# Tuning a helical minibinder against a halobacterial MazG protein

The problem at this site is how to cover greasy patches while accommodating the charges among them. The target, a MazG nucleotide pyrophosphohydrolase family protein from Halobacteria, presents helices where glycines and alanines sit between acidic and basic side chains, plus a loop carrying phenylalanines.

Target sequence: MTTFRHLQRAVGEWSERQFGEQSAVNPLLGVGEEYGELVDQLDATDRVTAAEHDCVGDMLVFMADFCHRRGHEYQAAFEADGTDEFPFEDPLDGVAAAIGALDRSVLKRRQGIRLDDDRVGAAAERRALAAFLDHLGDFANRRGYSLETCIDVAWHEEVRHREWDGSSA

Starting 64-residue binder: MSEEEIEELKEELRELVFELFRVKKEMEKKIKGNEEPSEEQYAELERVIARMMEVGQKLVELRR

Modelled complex:
């Protein structure tokens, strides 16, 4: 089970080529946008749709770039137990809180607040990442699919659109 | 246990989630404009997260 390790490597390589050096805030913007799109999909229908899978997959792709830029091991976060962090009845509320906790950490660093021990801050980020993955996974499982399914669709579509568009007839 | 209380808390948590992303977007606009978010914006983000935890804990307790 190394799906998240492979995703982080592939997305990180693509992201560095595409954007170069970039603040970790930027992938978190993407995660938040896809969360909003997911909520819109759930308001529109109760059925699991391709659009829902795309939103979940895109959140996972953006978070892979976040892990790349912050130096977190995405696969380790996936394997960690994050269920104690933000243990809300609706798992999507736990996802939102985890995103918010990551935003808070990154924005405090941007604000210039001195960090007495960066390892303590990084550990808090890894707990929020584990919570994000556990709660989003719980959401997916309750609806009959897995995070890995969404990754396969999202990353295949992303690669196909960006690499083949100019050379295929 | 009151279904009304549970629904009120769920609605509050939903509003808190919207507030979280609204504050996040405003702070990001400042960053894109080469301004730092205000101390009040940072405090608002912290307040929203803290209240989300409180509401969520109450909902967990009320489910039983």
């Amino acid at each position: 089970m190394t799906t998240f390790r492979h995703l982080q490597r592939a997305v990180g390589e693509w992201s560095e080529r595409q954007f170069g050096e970039q603040s970790a805030v930027n992938p978190l913007l993407g995660v938040g946008e896809e969360y909003g799109e997911l909520v819109d999909q759930l308001d529109a229908t109760d059925r699991v749709t391709a659009a829902e899978h795309d939103c979940v997959g895109d959140m996972l792709v953006f978070m892979a770039d976040f892990c790349h830029r912050r130096g977190h091991e995405y696969q380790a976060a996936f394997e960690a137990d994050g269920t104690d962090e933000f243990p809300f009845e609706d798992p999507l509320d736990g996802v939102a809180a985890a995103i918010g906790a990551l935003d808070r950490s990154v924005l405090k660093r941007r604000q210039g607040i001195r960090l007495d021990d960066d390892r303590v801050g990084a550990a808090a980020e890894r707990r929020a990442l584990a919570a994000f993955l556990d709660h989003l996974g719980d959401f997916a499982n309750r609806r009959g699919y897995s995070l890995e399914t969404c990754i396969d669709v999202a990353w295949h579509e992303e690669v196909r659109h960006r690499e083949w568009d100019g050379s295929s007839a | 246990m009151s279904e009304e209380e549970i629904e009120e808390l769920k609605e509050e948590l939903r509003e808190l989630v919207f507030e979280l992303f609204r504050v996040k977007k405003e702070m990001e606009k400042k960053i894109k404009g080469n301004e730092e978010p205000s101390e009040e914006q940072y405090a608002e983000l912290e307040r929203v997260i803290a209240r989300m935890m409180e509401v969520g804990q109450k909902l967990v307790e009320l489910r039983r």

Every structure and effect below comes from computational prediction of the interface, with nothing measured. Mutations always refer to the binder.

## Step 1: V17Q/E28A

With V17Q/E28A installed, the binder is predicted to be inferior to the start. In helix 1, V17 rests against target Y35 and A96, and E28 against target L29. The variant has no reliable pose. A polar amide may suit the Y35 patch poorly, but the two mutations can't be separated.

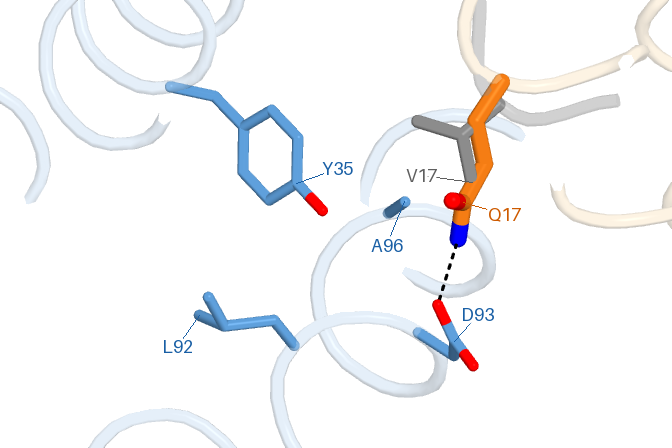
V17Q near target Y35, L92, D93 and A96, with the old side chain gray, the new one orange and target residues blue. In every panel, a dashed line is a polar contact in that particular model; the text counts only contacts that most of the models share.

## Step 2: F21M/I31R/E36F/Y42F

The short version for F21M/I31R/E36F/Y42F: worse predicted binding. Originally, F21 lies against target Y35 and A96, I31 grazes target L107 and R110, loop residue E36 pairs with that arginine, and Y42 meets target L107 and Q111. The variant can't be placed confidently, so the cause is unclear.

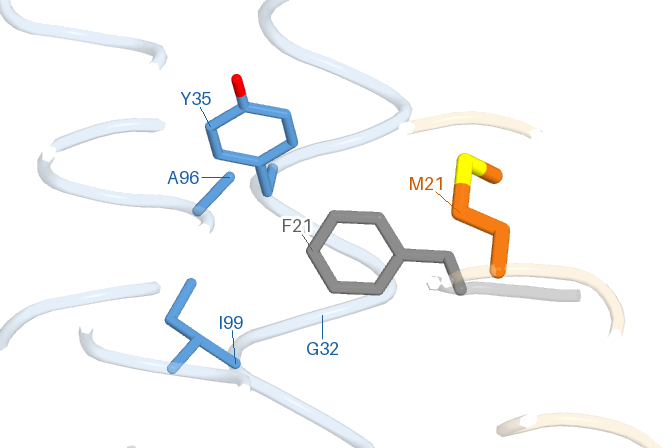
F21M laid onto the earlier pose, with target G32, Y35, A96 and I99.

## Step 3: L13Y/V60I

With L13Y/V60I in place, the target is predicted to be engaged far better. In helix 1, L13 touched target D93; tyrosine also reaches target F88 and hydrogen-bonds to the backbone of D93 and A97. In helix 2, V60 only brushed target P87, whereas isoleucine covers the loop's F86, P87 and F88.

Both larger side chains plausibly fill space around that loop. Binder R14 and E39 also gain salt bridges to target D93 and R110, respectively. This becomes the current lead.

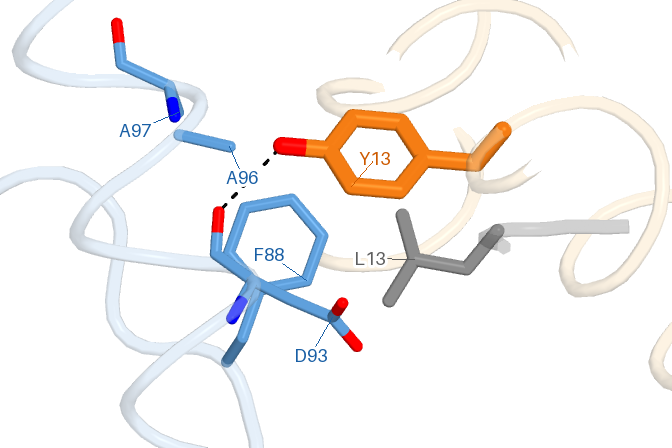
L13Y with target F88, D93, A96 and A97.

## Step 4: Y13I/I60L

The binder with Y13I/I60L is expected to underperform the current lead by a wide margin. I13 still touches target F88 and D93 but has no hydroxyl for the backbone hydrogen bonds. L60 meets target D84 and P87, leaving both phenylalanines, and the pose shifts. Either loss could matter.

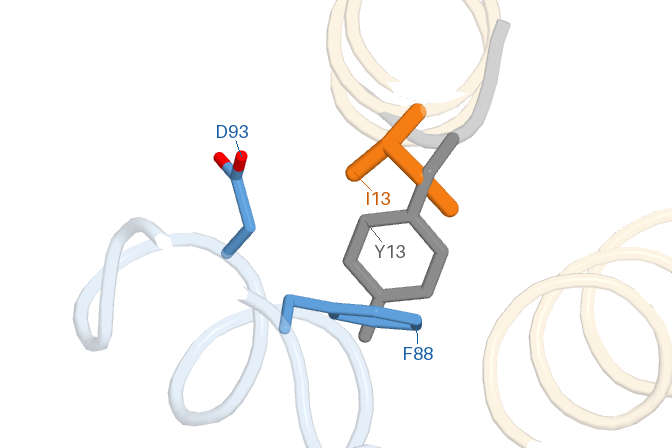
Y13I with target F88 and D93, the old binder laid onto the new pose.

## Step 5: E36Y/E46Q

Variant E36Y/E46Q is modelled as strongly affinity-lowering. Position 36 only grazes target R110 either way. In helix 2, Q46 keeps the hydrogen bond to target Q111 but loses the salt bridge to target K108, while binder Y13 loses its bond to target A97. These changes don't clearly explain so large a drop.

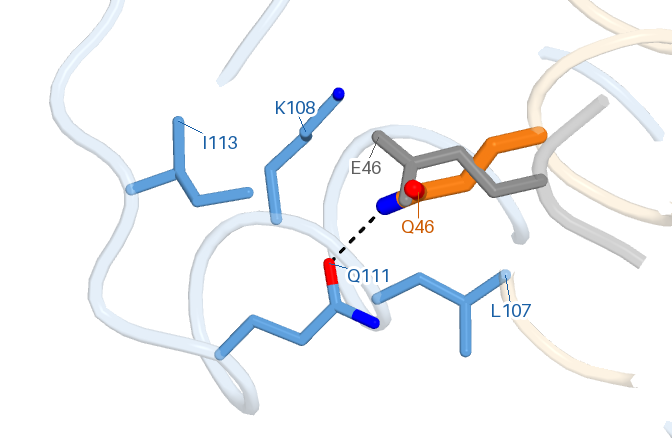
E46Q with target L107, K108, Q111 and I113.

## Step 6: Y42W/E46D

With Y42W/E46D, the binder's predicted hold loosens. W42 adds target V25 to its L107 and R110 contacts, while the shorter D46 keeps target K108 but loses Q111. Binder L45 and M53 also lose packing, so helix 2 may sit less comfortably.

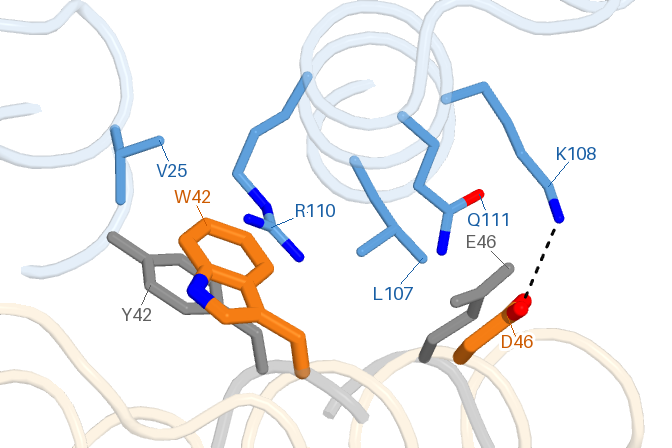
Y42W/E46D with target V25, L107, K108, R110 and Q111.

## Step 7: K32E/L59G

K32E/L59G is expected to make an inferior binder. K32 was only just within reach of target E33, and L59 leaned on target F88; neither replacement keeps a steady contact. Glycine removes a hydrophobic side chain and tends to weaken helices, while glutamate may be repelled by target E33.

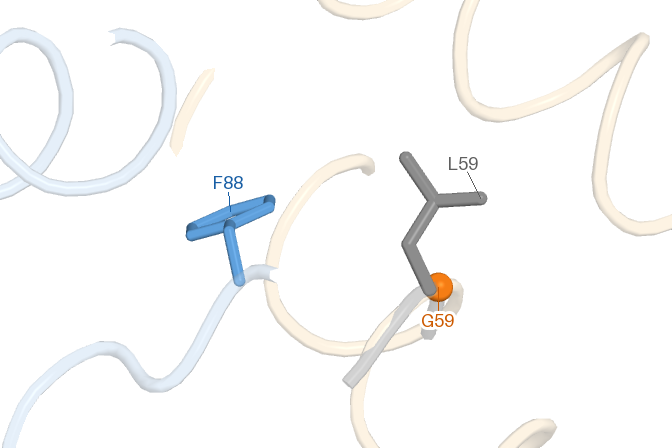
L59G with target F88.

## Step 8: F21M/Y42K

For F21M/Y42K, the prediction in brief is much worse binding. In the current lead, F21 lies over target G32, Y35 and I99, and Y42 against target L107 and R110. The variant finds no dependable pose. Losing both rings probably costs packing, and lysine may dislike the nearby arginine.

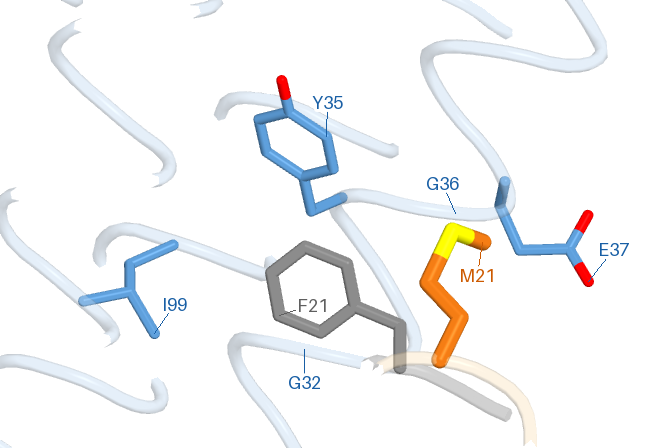
F21M laid onto the earlier pose, with target G32, Y35, G36, E37 and I99.

## Step 9: E28H/K32Y/Y42Q/L45M

With E28H/K32Y/Y42Q/L45M in place, modelled engagement is far worse than the current lead's. E28 and K32 faced target L29 and E33, while Y42 and L45 shared target L107. With both helices altered and the resulting pose uncertain, no single mutation can be blamed.

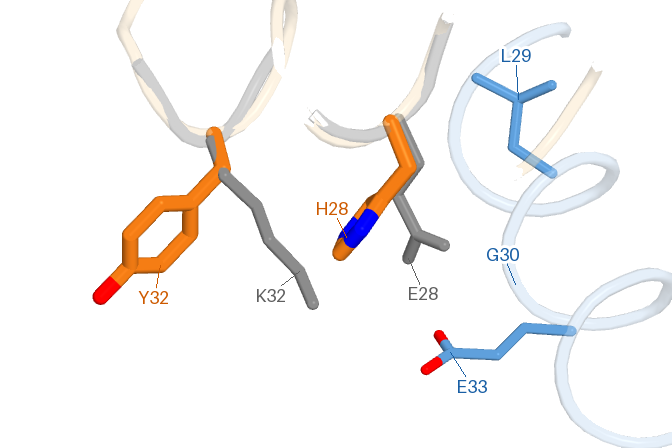
E28H/K32Y laid onto the earlier pose, with target L29, G30 and E33.

## Step 10: I31H/R64N

The binder with I31H/R64N is predicted to fall short of the current lead. H31, in helix 1, keeps isoleucine's contact with target N26 and adds a hydrogen bond to it. Terminal position 64 has no stable contact either way. The contacts don't explain the decline.

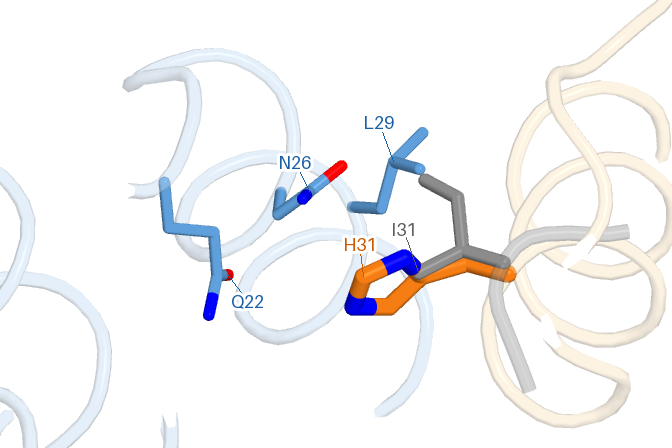
I31H with target Q22, N26 and L29.

## Step 11: E46R/I49N

Variant E46R/I49N is computed to be roughly affinity-preserving, so the current lead stays. R46 trades the salt bridge to target K108 for packing against L107 and Q111, close to the like-charged target R110. Position 49 leaves target D103 to touch R104 and hydrogen-bond to the G100 backbone. Either the bridge is dispensable or the new contacts offset its loss.

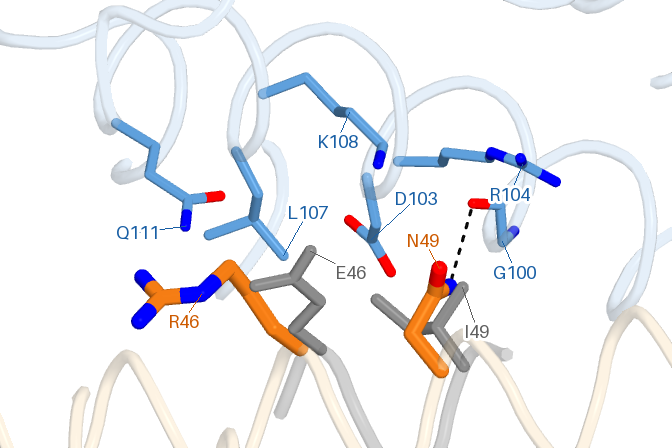
E46R/I49N with target G100, D103, R104, L107, K108 and Q111.

## Step 12: Y42F/I49V

With Y42F/I49V, the modelled hold tightens. F42 keeps target L107 and R110 and adds V25. V49 touches target G100, D103 and R104, where isoleucine met only D103. Slightly smaller nonpolar side chains may let helix 2 settle closer, though neither mutation is tested alone. Both join the current lead.

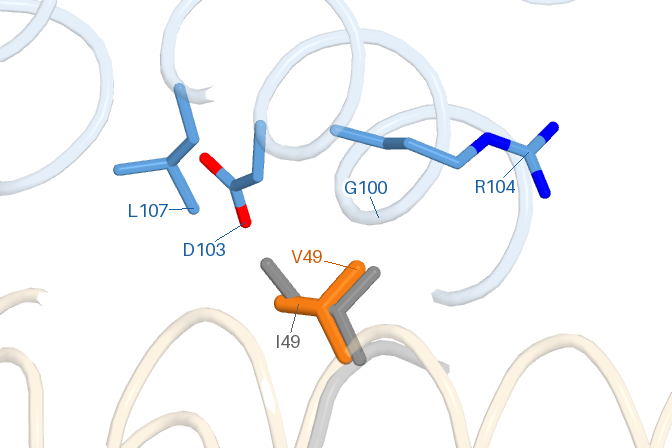
I49V with target G100, D103, R104 and L107.

## Step 13: Y13L/F42Y/G56A/I60V

With Y13L/F42Y/G56A/I60V installed, expect an inferior binder. L13 loses target F88 and the backbone hydrogen bonds, Y42 loses target V25 and L107, and V60 loses target P87. A56 gains packing against target F86 and F88, apparently too little to offset these returns to starting residues.

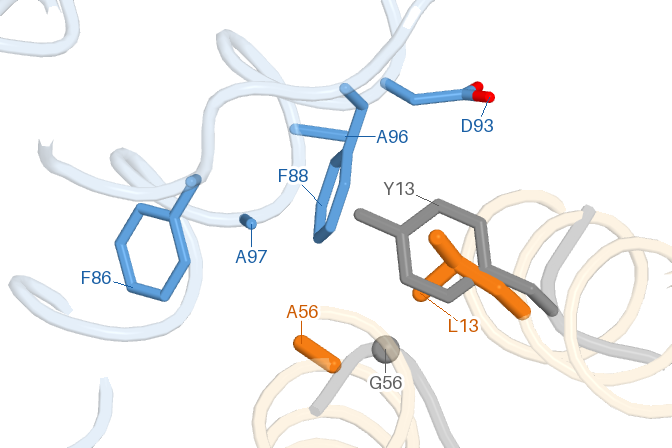
Y13L/G56A with target F86, F88, D93, A96 and A97.

## Step 14: Y13W/L20K/E28V/R63L

The short version for Y13W/L20K/E28V/R63L: little predicted change, so it isn't kept. W13 covers target F88, D93 and A97 and hydrogen-bonds to D93. K20 turns a glancing contact with target D103 into a salt bridge, V28 retains target L29, and L63 drops a marginal contact with target E89. Binder R14 loses its salt bridges, so gains and losses may cancel.

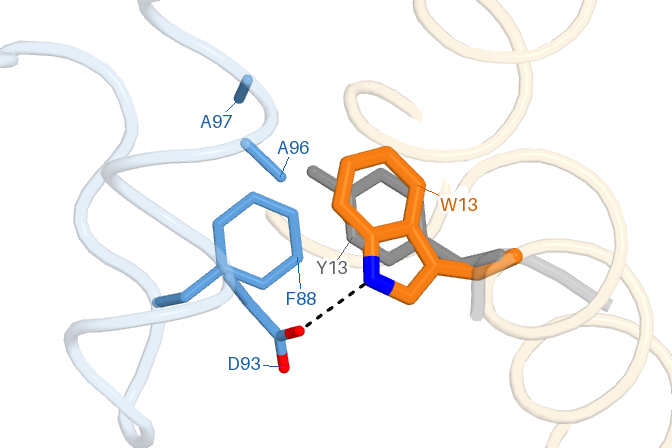
Y13W with target F88, D93, A96 and A97.

## Step 15: R14A/K24H/A50E/M53L

With R14A/K24H/A50E/M53L in place, predicted engagement beats the current lead's. In helix 1, A14 gives up salt bridges to target D90 and D93. H24 keeps the bond to the target L28 backbone, adds G32 to its packing on L29, and swaps the D103 salt bridge for a hydrogen bond.

In helix 2, E50 reaches target R104 and pairs with K108, where alanine made no lasting contact. L53 keeps target A97 and trades F86, G100 and A101 for R104. An acid facing this basic patch plausibly helps, but credit belongs to the whole set, which is carried forward.

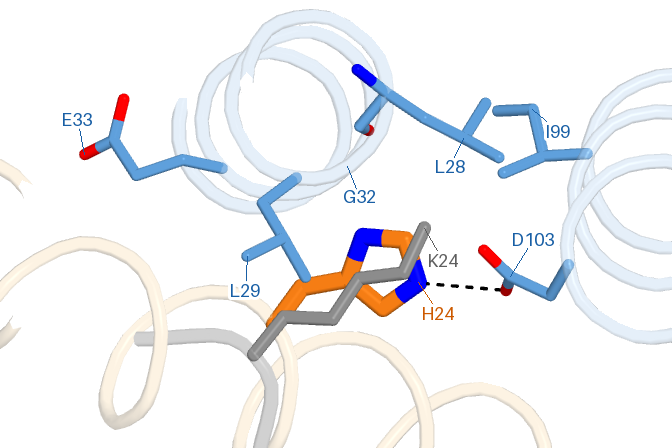
K24H with target L28, L29, G32, E33, I99 and D103.

## Step 16: E50P/R63K

The binder with E50P/R63K is predicted to roughly match the current lead, which stays. P50 abandons target R104 and K108, and K63 loses a hydrogen bond to the target P87 backbone. Proline also usually strains helices, so the tie is unexplained, though it suggests these contacts aren't essential.

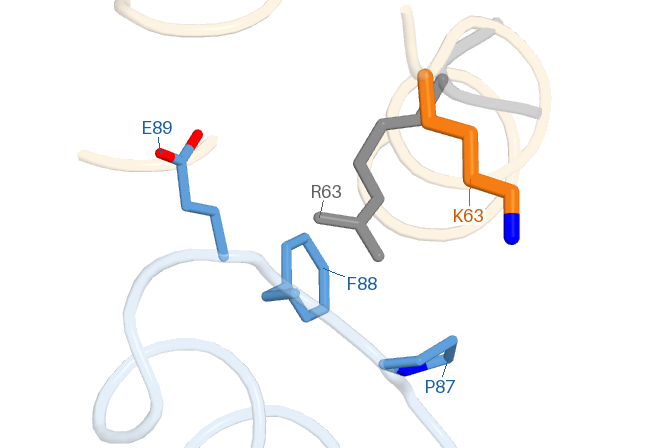
R63K with target P87, F88 and E89.

## Step 17: Y13V/I60M

Variant Y13V/I60M is modelled as affinity-lowering. V13 loses target F88 and the backbone hydrogen bond, scarcely reaching target D93. M60 touches the same loop residues as isoleucine, making position 13 the likelier cause, although it isn't isolated.

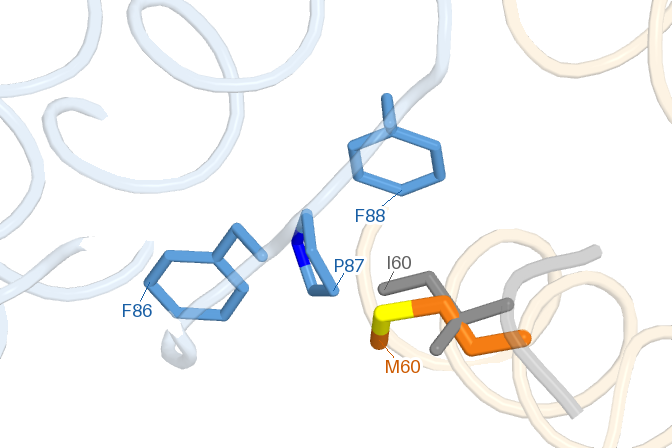
I60M with target F86, P87 and F88.

## The final design

The best design comes from step 15. It carries L13Y/R14A/K24H/Y42F/I49V/A50E/M53L/V60I and is predicted to bind far better than the start, with a confidently modelled interface.

Final sequence: MSEEEIEELKEEYAELVFELFRVHKEMEKKIKGNEEPSEEQFAELERVVERMLEVGQKLIELRR

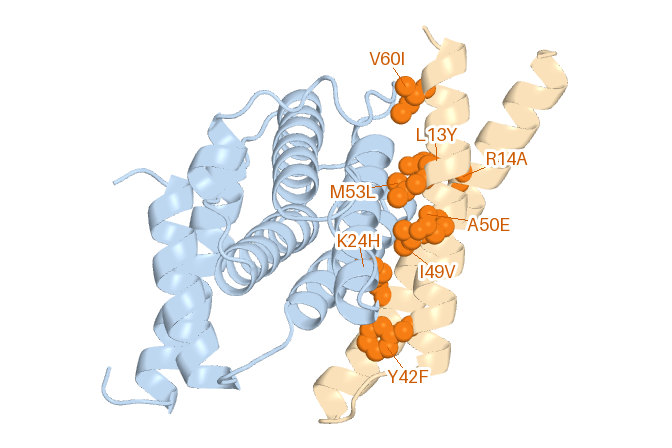
The final complex, with the target pale blue, the binder pale orange and side chains that differ from the start as orange spheres.

## What this target wants

At the target's F86–F88 loop and D93, the predictions favor a hydrogen-bonding aromatic at binder position 13 (tyrosine, perhaps tryptophan), together with I60 and L59. Along helix 1, they favor nonpolar V17 and aromatic F21 against target Y35, with H24 linking the target L28 backbone and D103. On helix 2, they favor F42 against target V25, L107 and R110, and compact V49 over target G100. Binder E46 and E50 complement target K108, though each was replaced in a variant that tied.

The predictions argue against aliphatic residues at 13, a polar residue at 17, glycine at 59, and losing the rings at 21 and 42. Since every step combined mutations, each of these preferences remains an inference.